# Designing a nanobody against a Woesebacteria HSP90-like ATPase domain protein

The target was a histidine kinase/HSP90-like ATPase domain-containing protein from Candidatus Woesebacteria.

Target sequence: MNDSLTEAKNWAVSLTPLEPNQKHYCKTRDIFQARLEHFKDEMIKSVGENTASLITAVAGEIGNNSFDHNLGNWPDILGIYFSYSLTQKRIILADRGLGILATLKKVKPQLTDHKEALKTAFTETISGRAPENRGNGLKFVRKVITENSLRLSFQTGNALLQLKDQDVSMKIEETEDKMRGCLAVIEY

Starting nanobody, numbered sequentially along the chain: QVQLQESGGGLVQAGGSLRLSCAASGSTSSFFAMDWDRQAPGKQRELVATITIGRGPYYADSVKGRFTISRDNAKNTVYLQMNSLKPEDTAVYYCNAEEFAGDDDIDMYWGQGTQVTVSS

Modelled complex:
């Protein structure tokens, strides 16, 4: 029985700091990148190179953000949960990192709300990072999701963002459960 | 069936060196990642070093500059050279290897572990 979403959610919200299912556990960025490249190669066979490249770019930005903001400072379990299903056309990413609010407070110390932090992360150019060619990764993620036949749900803390193609506004809701890190689900 | 066997552990004085080996037996293609983890008594298992195909090695901060991971792809063997050993390095050291198994799956293999004890 494949219930990777339940598995990832339970891991992300758990108070017990245990490693997740080893088959979906990427301890390092290099392991994540190797698995992501393999996923892209397999996905090309069904959806073609252009679509596969967009989906893996979105997944790559989300997974790399987990490492960018937590490497060397992971609160308890290092690395990310990364699973994908070619049959369900679904990607799941999760971490037990610091989360969006804590990360953004380093450059916007007035933030106290997970919903505002999540909105900021997906809509604003965030300064304070080293200059890089790729710009704001989560803003790019939003652009790709809303301009293509893709869906994203992204939870951090008790805030949940849901995006789909053609969305002109952001719907962010409160959740009953709470996590420190992040949980993302991409559907294509 | 693939099996991983660690060797090279033992008792060593602080400041000394050990070289761990992890050899894969069986008919296996190339692993895309091989790593060393360790677990000290009463502590959580921690990543020590990883070597991934086409990328440079990764090291935990606690061992960076003292430990070196390398692999011999022809022998499906990974090594961990441990220099300037400290009592804090005392642990059971485990080898792990990963290979792709079809579209959606990863085959993972673990060794039984080898004890490293560093006396002060």
């Amino acid at each position: 029985m494949n219930d990777s979403l339940t598995e990832a959610k339970n891991w992300a919200v758990s108070l017990t700091p245990l490693e997740p299912n080893q088959k979906h556990y990427c301890k390092t960025r290099d392991i994540f990148q190797a698995r992501l490249e393999h996923f892209k190669d397999e996905m090309i066979k069904s959806v073609g190179e252009n679509t596969a490249s967009l989906i893996t770019a979105v997944a790559g930005e989300i997974g790399n953000n987990s490492f960018d903001h937590n490497l060397g400072n992971w609160p308890d379990i290092l690395g990310i949960y990364f699973s994908y299903s070619l049959t369900q056309k679904r990607i799941i990413l999760a971490d037990r990192g610091l989360g969006i609010l804590a990360t953004l407070k380093k450059v916007k110390p007035q933030l106290t709300d997970h919903k505002e932090a999540l909105k900021t992360a997906f809509t604003e150019t965030i300064s304070g990072r080293a200059p890089e060619n790729r710009g704001n990764g989560l803003k790019f993620v939003r652009k790709v999701i809303t301009e293509n036949s893709l869906r994203l749900s992204f939870q951090t803390g008790n805030a949940l963002l849901q995006l789909k193609d053609q969305d002109v506004s952001m719907k962010i809701e409160e959740t009953e459960d709470k996590m420190r890190g992040c949980l993302a689900v991409i559907e294509y | 069936q693939v099996q991983l066997q660690e060797s090279g552990g033992g008792l060593v004085q602080a400041g000394g060196s050990l070289r761990l080996s992890c050899a894969a037996s069986g008919s296996t293609s190339s692993f895309f990642a091989m790593d060393w983890d360790r677990q000290a008594p009463g502590k959580q298992r921690e990543l020590v070093a990883t070597i991934t195909i086409g990328r440079g090695p990764y090291y935990a901060d606690s061992v960076k500059g003292r430990f070196t991971i390398s692999r011999d792809n022809a022998k499906n063997t990974v090594y961990l050279q441990m220099n300037s050993l400290k009592p804090e390095d005392t642990a059971v050291y485990y080898c792990n290897a990963e290979e792709f198994a079809g579209d959606d799956d990863i085959d993972m293999y673990w060794g039984q572990g080898t004890q490293v004890t560093v006396s002060s």

All structures and outcomes here are computed predictions of the interface, not laboratory measurements.

## 1. I106->H

Consider I106->H, which was predicted to bind worse than the starting design. In the binder's CDR3, I106 had rested against the target's R35. Histidine kept that contact, reached the target's K23, and hydrogen-bonded to both R35 and the K23 backbone. Meanwhile, the binder's D103 lost contact with the target's E42 and L86. New hydrogen bonds need not be a net gain, since polar groups must shed water to form them. The mutation was dropped.

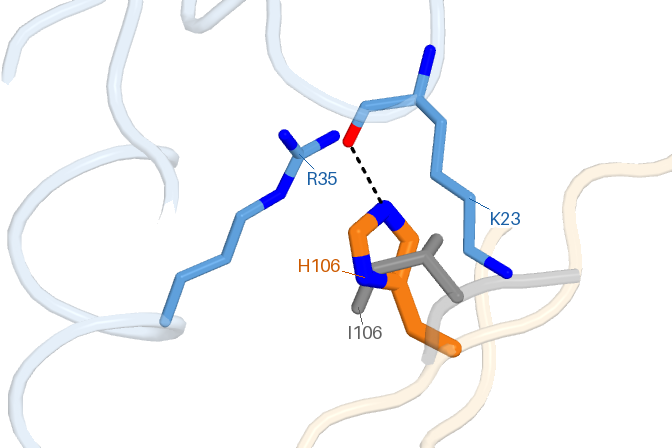
I106->H beside the target's K23 and R35, with the old side chain in gray, the new one in orange and the target's residues in blue. In every panel, a dashed line is a polar contact in that particular model; the description keeps to bonds found in a majority of the models.

## 2. F32->L

The computed result for F32->L was weaker binding than the starting design. The binder's F32, in CDR1, had lain against A34 and R35 on a target helix. Leucine only grazed them, and the binder's D103 lost contact with the target's E42. Leucine is hydrophobic too, so the likely shortfall was the reach and flat face of the ring. Phenylalanine stayed.

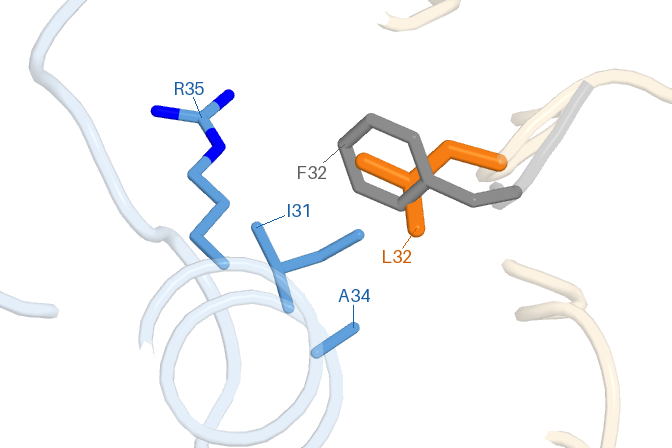
F32->L with the target's I31, A34 and R35.

## 3. E98->V

In simulations of the complex, the E98->V variant was predicted to bind far less favorably than the starting design, and was discarded. The binder's E98, in CDR3, had formed a salt bridge with the target's R35. With valine, which is short and uncharged, the complex could not be modelled reliably. Leaving the arginine without this acidic partner was a plausible cause.

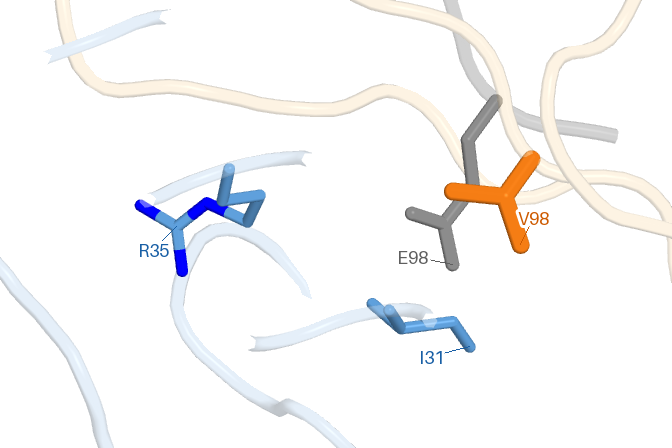
E98->V with the target's I31 and R35.

## 4. F100->T

With F100->T in place, the target was predicted to be engaged far worse than by the starting design. The ring of the binder's F100, in CDR3, had covered the target's R35 and H38. The variant had no dependable bound arrangement, so its contacts could not be read. Threonine probably offered too little surface to replace the ring, and was not kept.

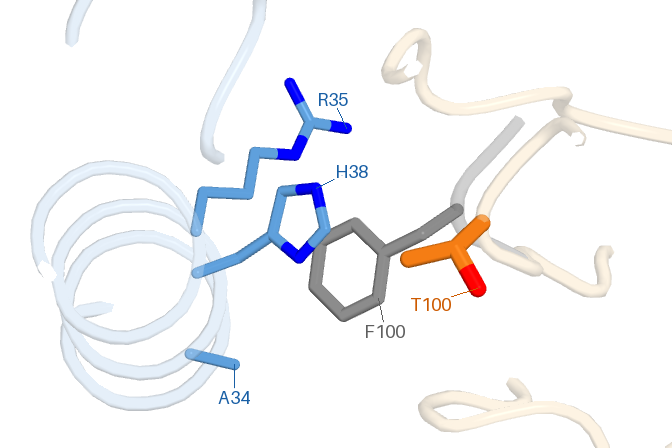
F100->T, laid onto the earlier design's pose, with the target's A34, R35 and H38.

## 5. F32->E

The predicted effect of F32->E on binding, judged against the starting design, was a large reduction. Glutamate at this binder position might have paired with the target's R35, but no trustworthy complex emerged. It removed the ring and probably put a charge against the target's nonpolar A34. A nearby opposite charge did not make a packing site suitable for an acid, and the mutation was dropped.

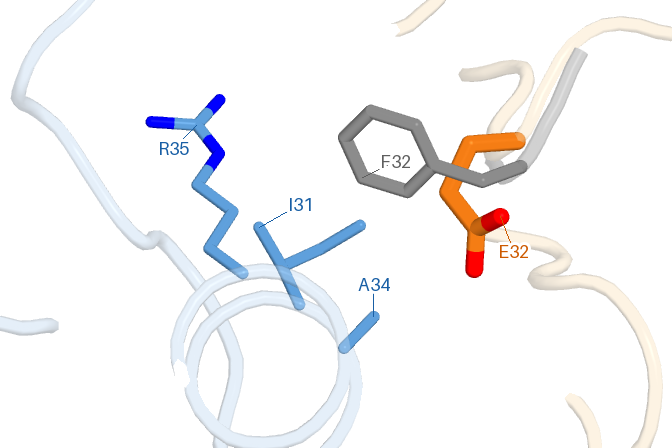
F32->E with the target's I31, A34 and R35.

## 6. Y58->L

Y58->L was predicted to worsen binding greatly relative to the starting design. The binder's Y58, in CDR2, had leaned on T28 in a target loop, and with leucine the binder's placement became uncertain. That modest contact did not readily explain so large a loss, although the ring may also have supported the binder's own structure. Tyrosine was retained.

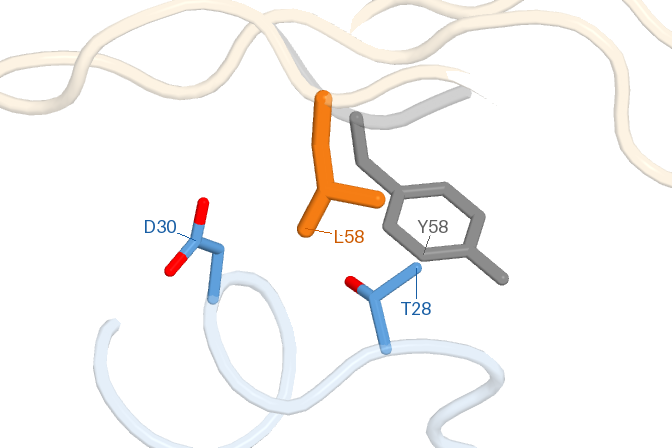
Y58->L with the target's T28 and D30.

## 7. D105->W

The computed outcome for D105->W was much weaker binding than the starting design. The binder's D105, in CDR3, had formed a salt bridge with the target's K23, and the variant yielded no convincing complex. Tryptophan removed the charge and added considerable bulk, either of which could have been responsible. Aspartate stayed.

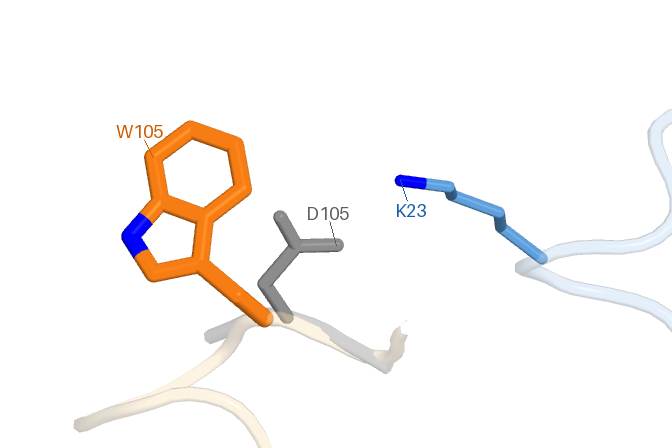
D105->W with the target's K23.

## 8. F32->A

In simulations, the F32->A variant was predicted to bind less favorably than the starting design. Where the binder's ring had met the target's A34 and R35, alanine made no lasting contact, and the binder's D103 again lost touch with the target's E42. Together with leucine and glutamate, this suggested that the site needed a broad aromatic surface. Alanine was not kept.

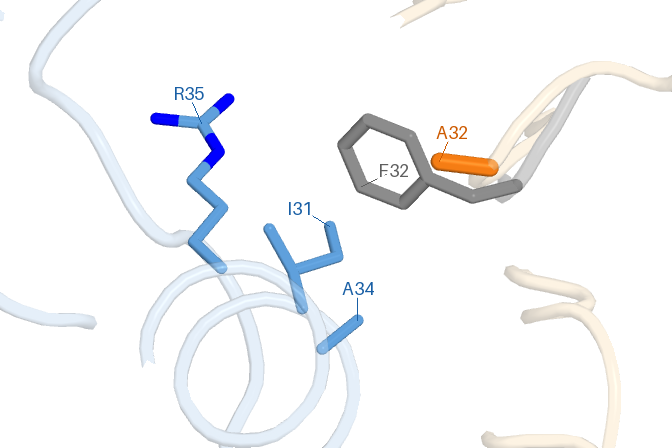
F32->A with the target's I31, A34 and R35.

## 9. T52->V

With T52->V in place, the target was predicted to be engaged better than by the starting design. The binder's T52, in CDR2, had touched the target's D30. Valine kept this contact and added the target's I31. The two side chains are similar in shape, but valine has a methyl in place of the hydroxyl, which probably suited the nonpolar isoleucine. This became the best design so far.

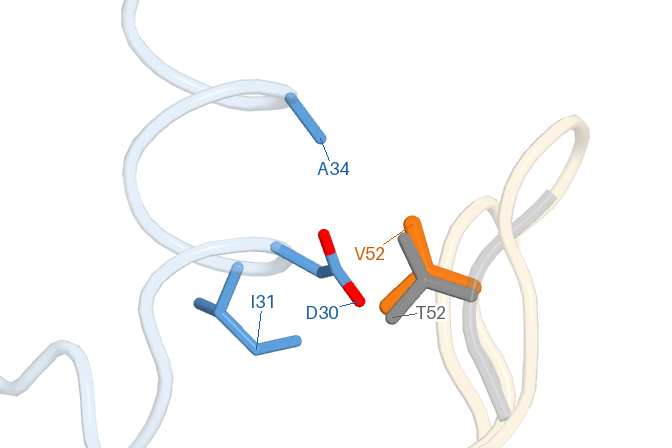
T52->V with the target's D30, I31 and A34.

## 10. F32->Y

The computed effect of F32->Y, judged against the best design so far, was an improvement in binding. Like phenylalanine, the binder's new tyrosine lay against the target's A34 and R35, but it also hydrogen-bonded to R35. Unlike the earlier replacements here, it added a polar group without giving up the ring, which likely explained the gain. It was carried forward with V52.

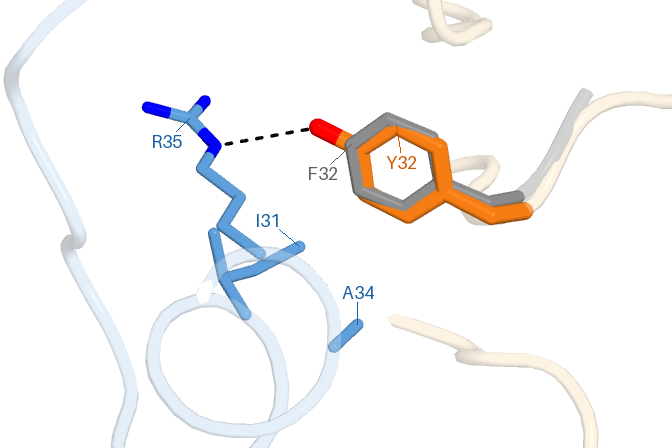
F32->Y with the target's I31, A34 and R35.

## 11. M108->I

Consider M108->I, which was predicted to bind better than the best design so far. At this CDR3 position, both residues contacted the target's Q22 and K23. The differences lay elsewhere: the binder's N96 and E98 gained hydrogen bonds to the target's Q22, and its D104 gained contact with the target's L86. The stiffer, branched isoleucine may have settled CDR3 in a way that helped its neighbors. It joined Y32 and V52.

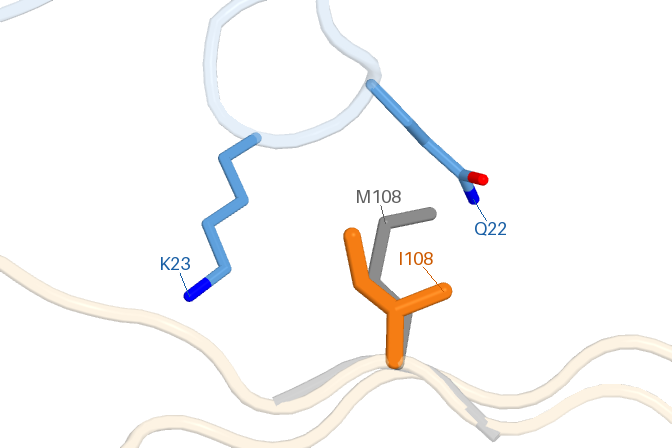
M108->I with the target's Q22 and K23.

## 12. E98->D

The computed result for E98->D was weaker binding than the best design so far. Aspartate preserved the salt bridge to the target's R35 but lost the hydrogen bond to its Q22. A salt bridge gained between the binder's D35 and the target's K27 evidently did not compensate. Together with the larger loss for valine, this suggested that both charge and length mattered. Glutamate stayed.

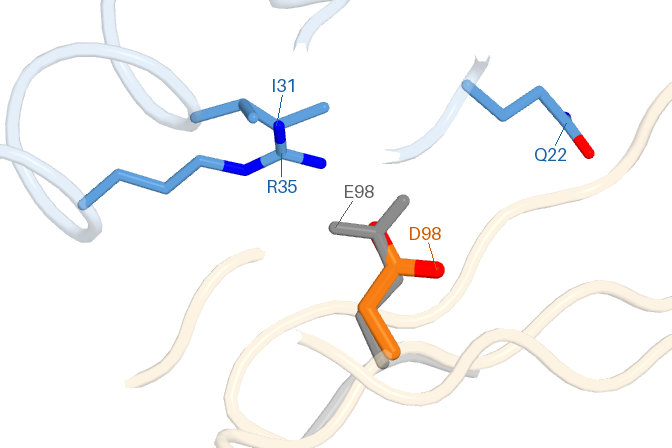
E98->D with the target's Q22, I31 and R35.

## 13. R55->I

In simulations, the R55->I variant was predicted to bind about as favorably as the best design so far. The binder's R55, in CDR2, had formed salt bridges with the target's D30 and E37. Isoleucine lost these while preserving contact with the target's D30 and Q33, and the backbone hydrogen bond from the binder's G102 to the target's H38 also disappeared. Perhaps the bridges contributed little because water competed for the charges. With no gain, arginine was retained.

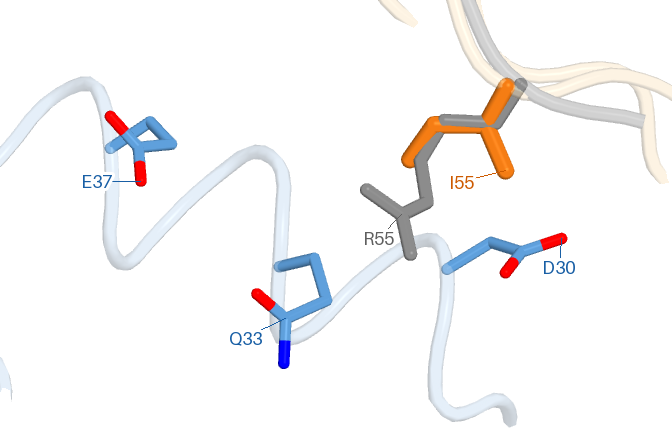
R55->I with the target's D30, Q33 and E37.

## 14. F100->T

With F100->T in place, now alongside Y32, V52 and I108, the target was predicted to be engaged far worse than by the best design so far. This time the contacts could be read: threonine still met the target's H38 but no longer reached R35. This supported the inference that a large side chain was needed to span both. The mutation was again dropped.

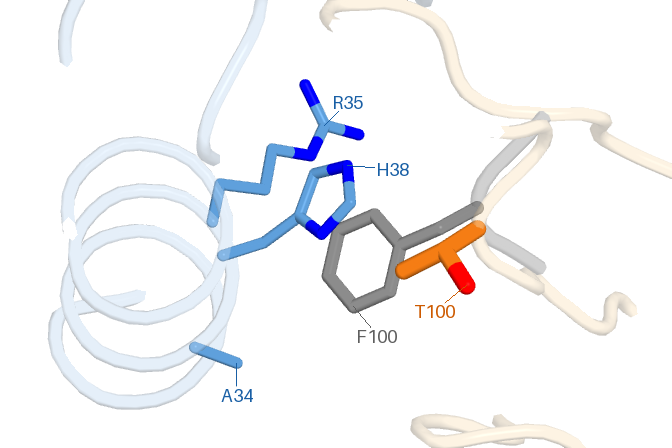
F100->T with the target's A34, R35 and H38.

## 15. D103->N

The predicted effect of D103->N on binding, judged against the best design so far, was roughly neutral. The binder's D103, in CDR3, had touched the target's L86 while sitting near the like-charged E42. Asparagine removed that charge but only brushed the target's H38, E42, Y84 and L86, and the binder's G102 lost its backbone hydrogen bond to H38. Reduced repulsion and looser contact may have cancelled out. Aspartate was kept.

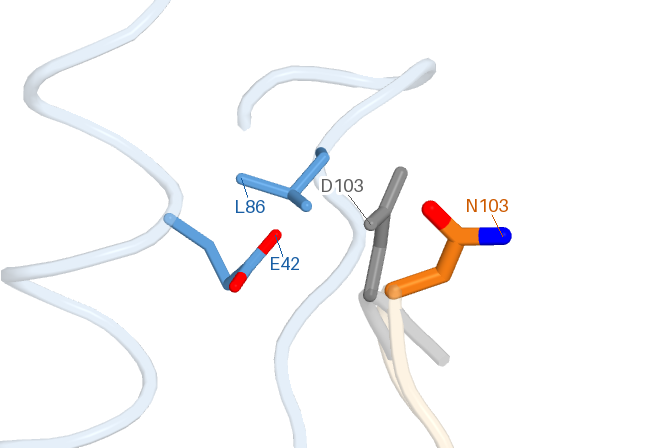
D103->N with the target's E42 and L86.

## The best design and what the target wants

The best design overall carried F32->Y + T52->V + M108->I. It had a confidently modelled interface and was predicted to bind far better than the starting nanobody.

Final sequence: QVQLQESGGGLVQAGGSLRLSCAASGSTSSFYAMDWDRQAPGKQRELVATIVIGRGPYYADSVKGRFTISRDNAKNTVYLQMNSLKPEDTAVYYCNAEEFAGDDDIDIYWGQGTQVTVSS

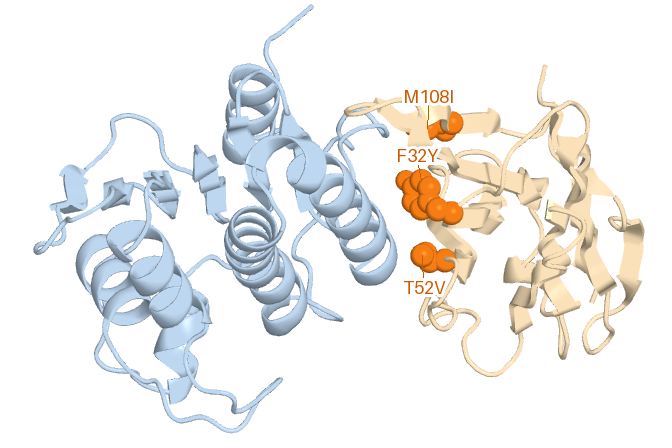
The whole final complex, with the target in pale blue, the binder in pale orange and the side chains that differ from the start as orange spheres.

The predictions favored surrounding the target's R35 with three binder residues: an aromatic at 32, preferably tyrosine, glutamate at 98 and phenylalanine at 100. Along the same target helix, I31 was better served by valine than threonine at binder position 52. Against the target loop bearing Q22, K23 and T28, they favored isoleucine at binder positions 106 and 108, aspartate at 105 and tyrosine at 58, each over the one alternative compared.

Binder positions 55 and 103 were each predicted to tolerate the loss of their charge. The changes to avoid, according to the predictions, were replacing the rings at 32, 58 or 100 with nonaromatic side chains, shortening or neutralizing E98, and exchanging D105 for a bulky uncharged residue.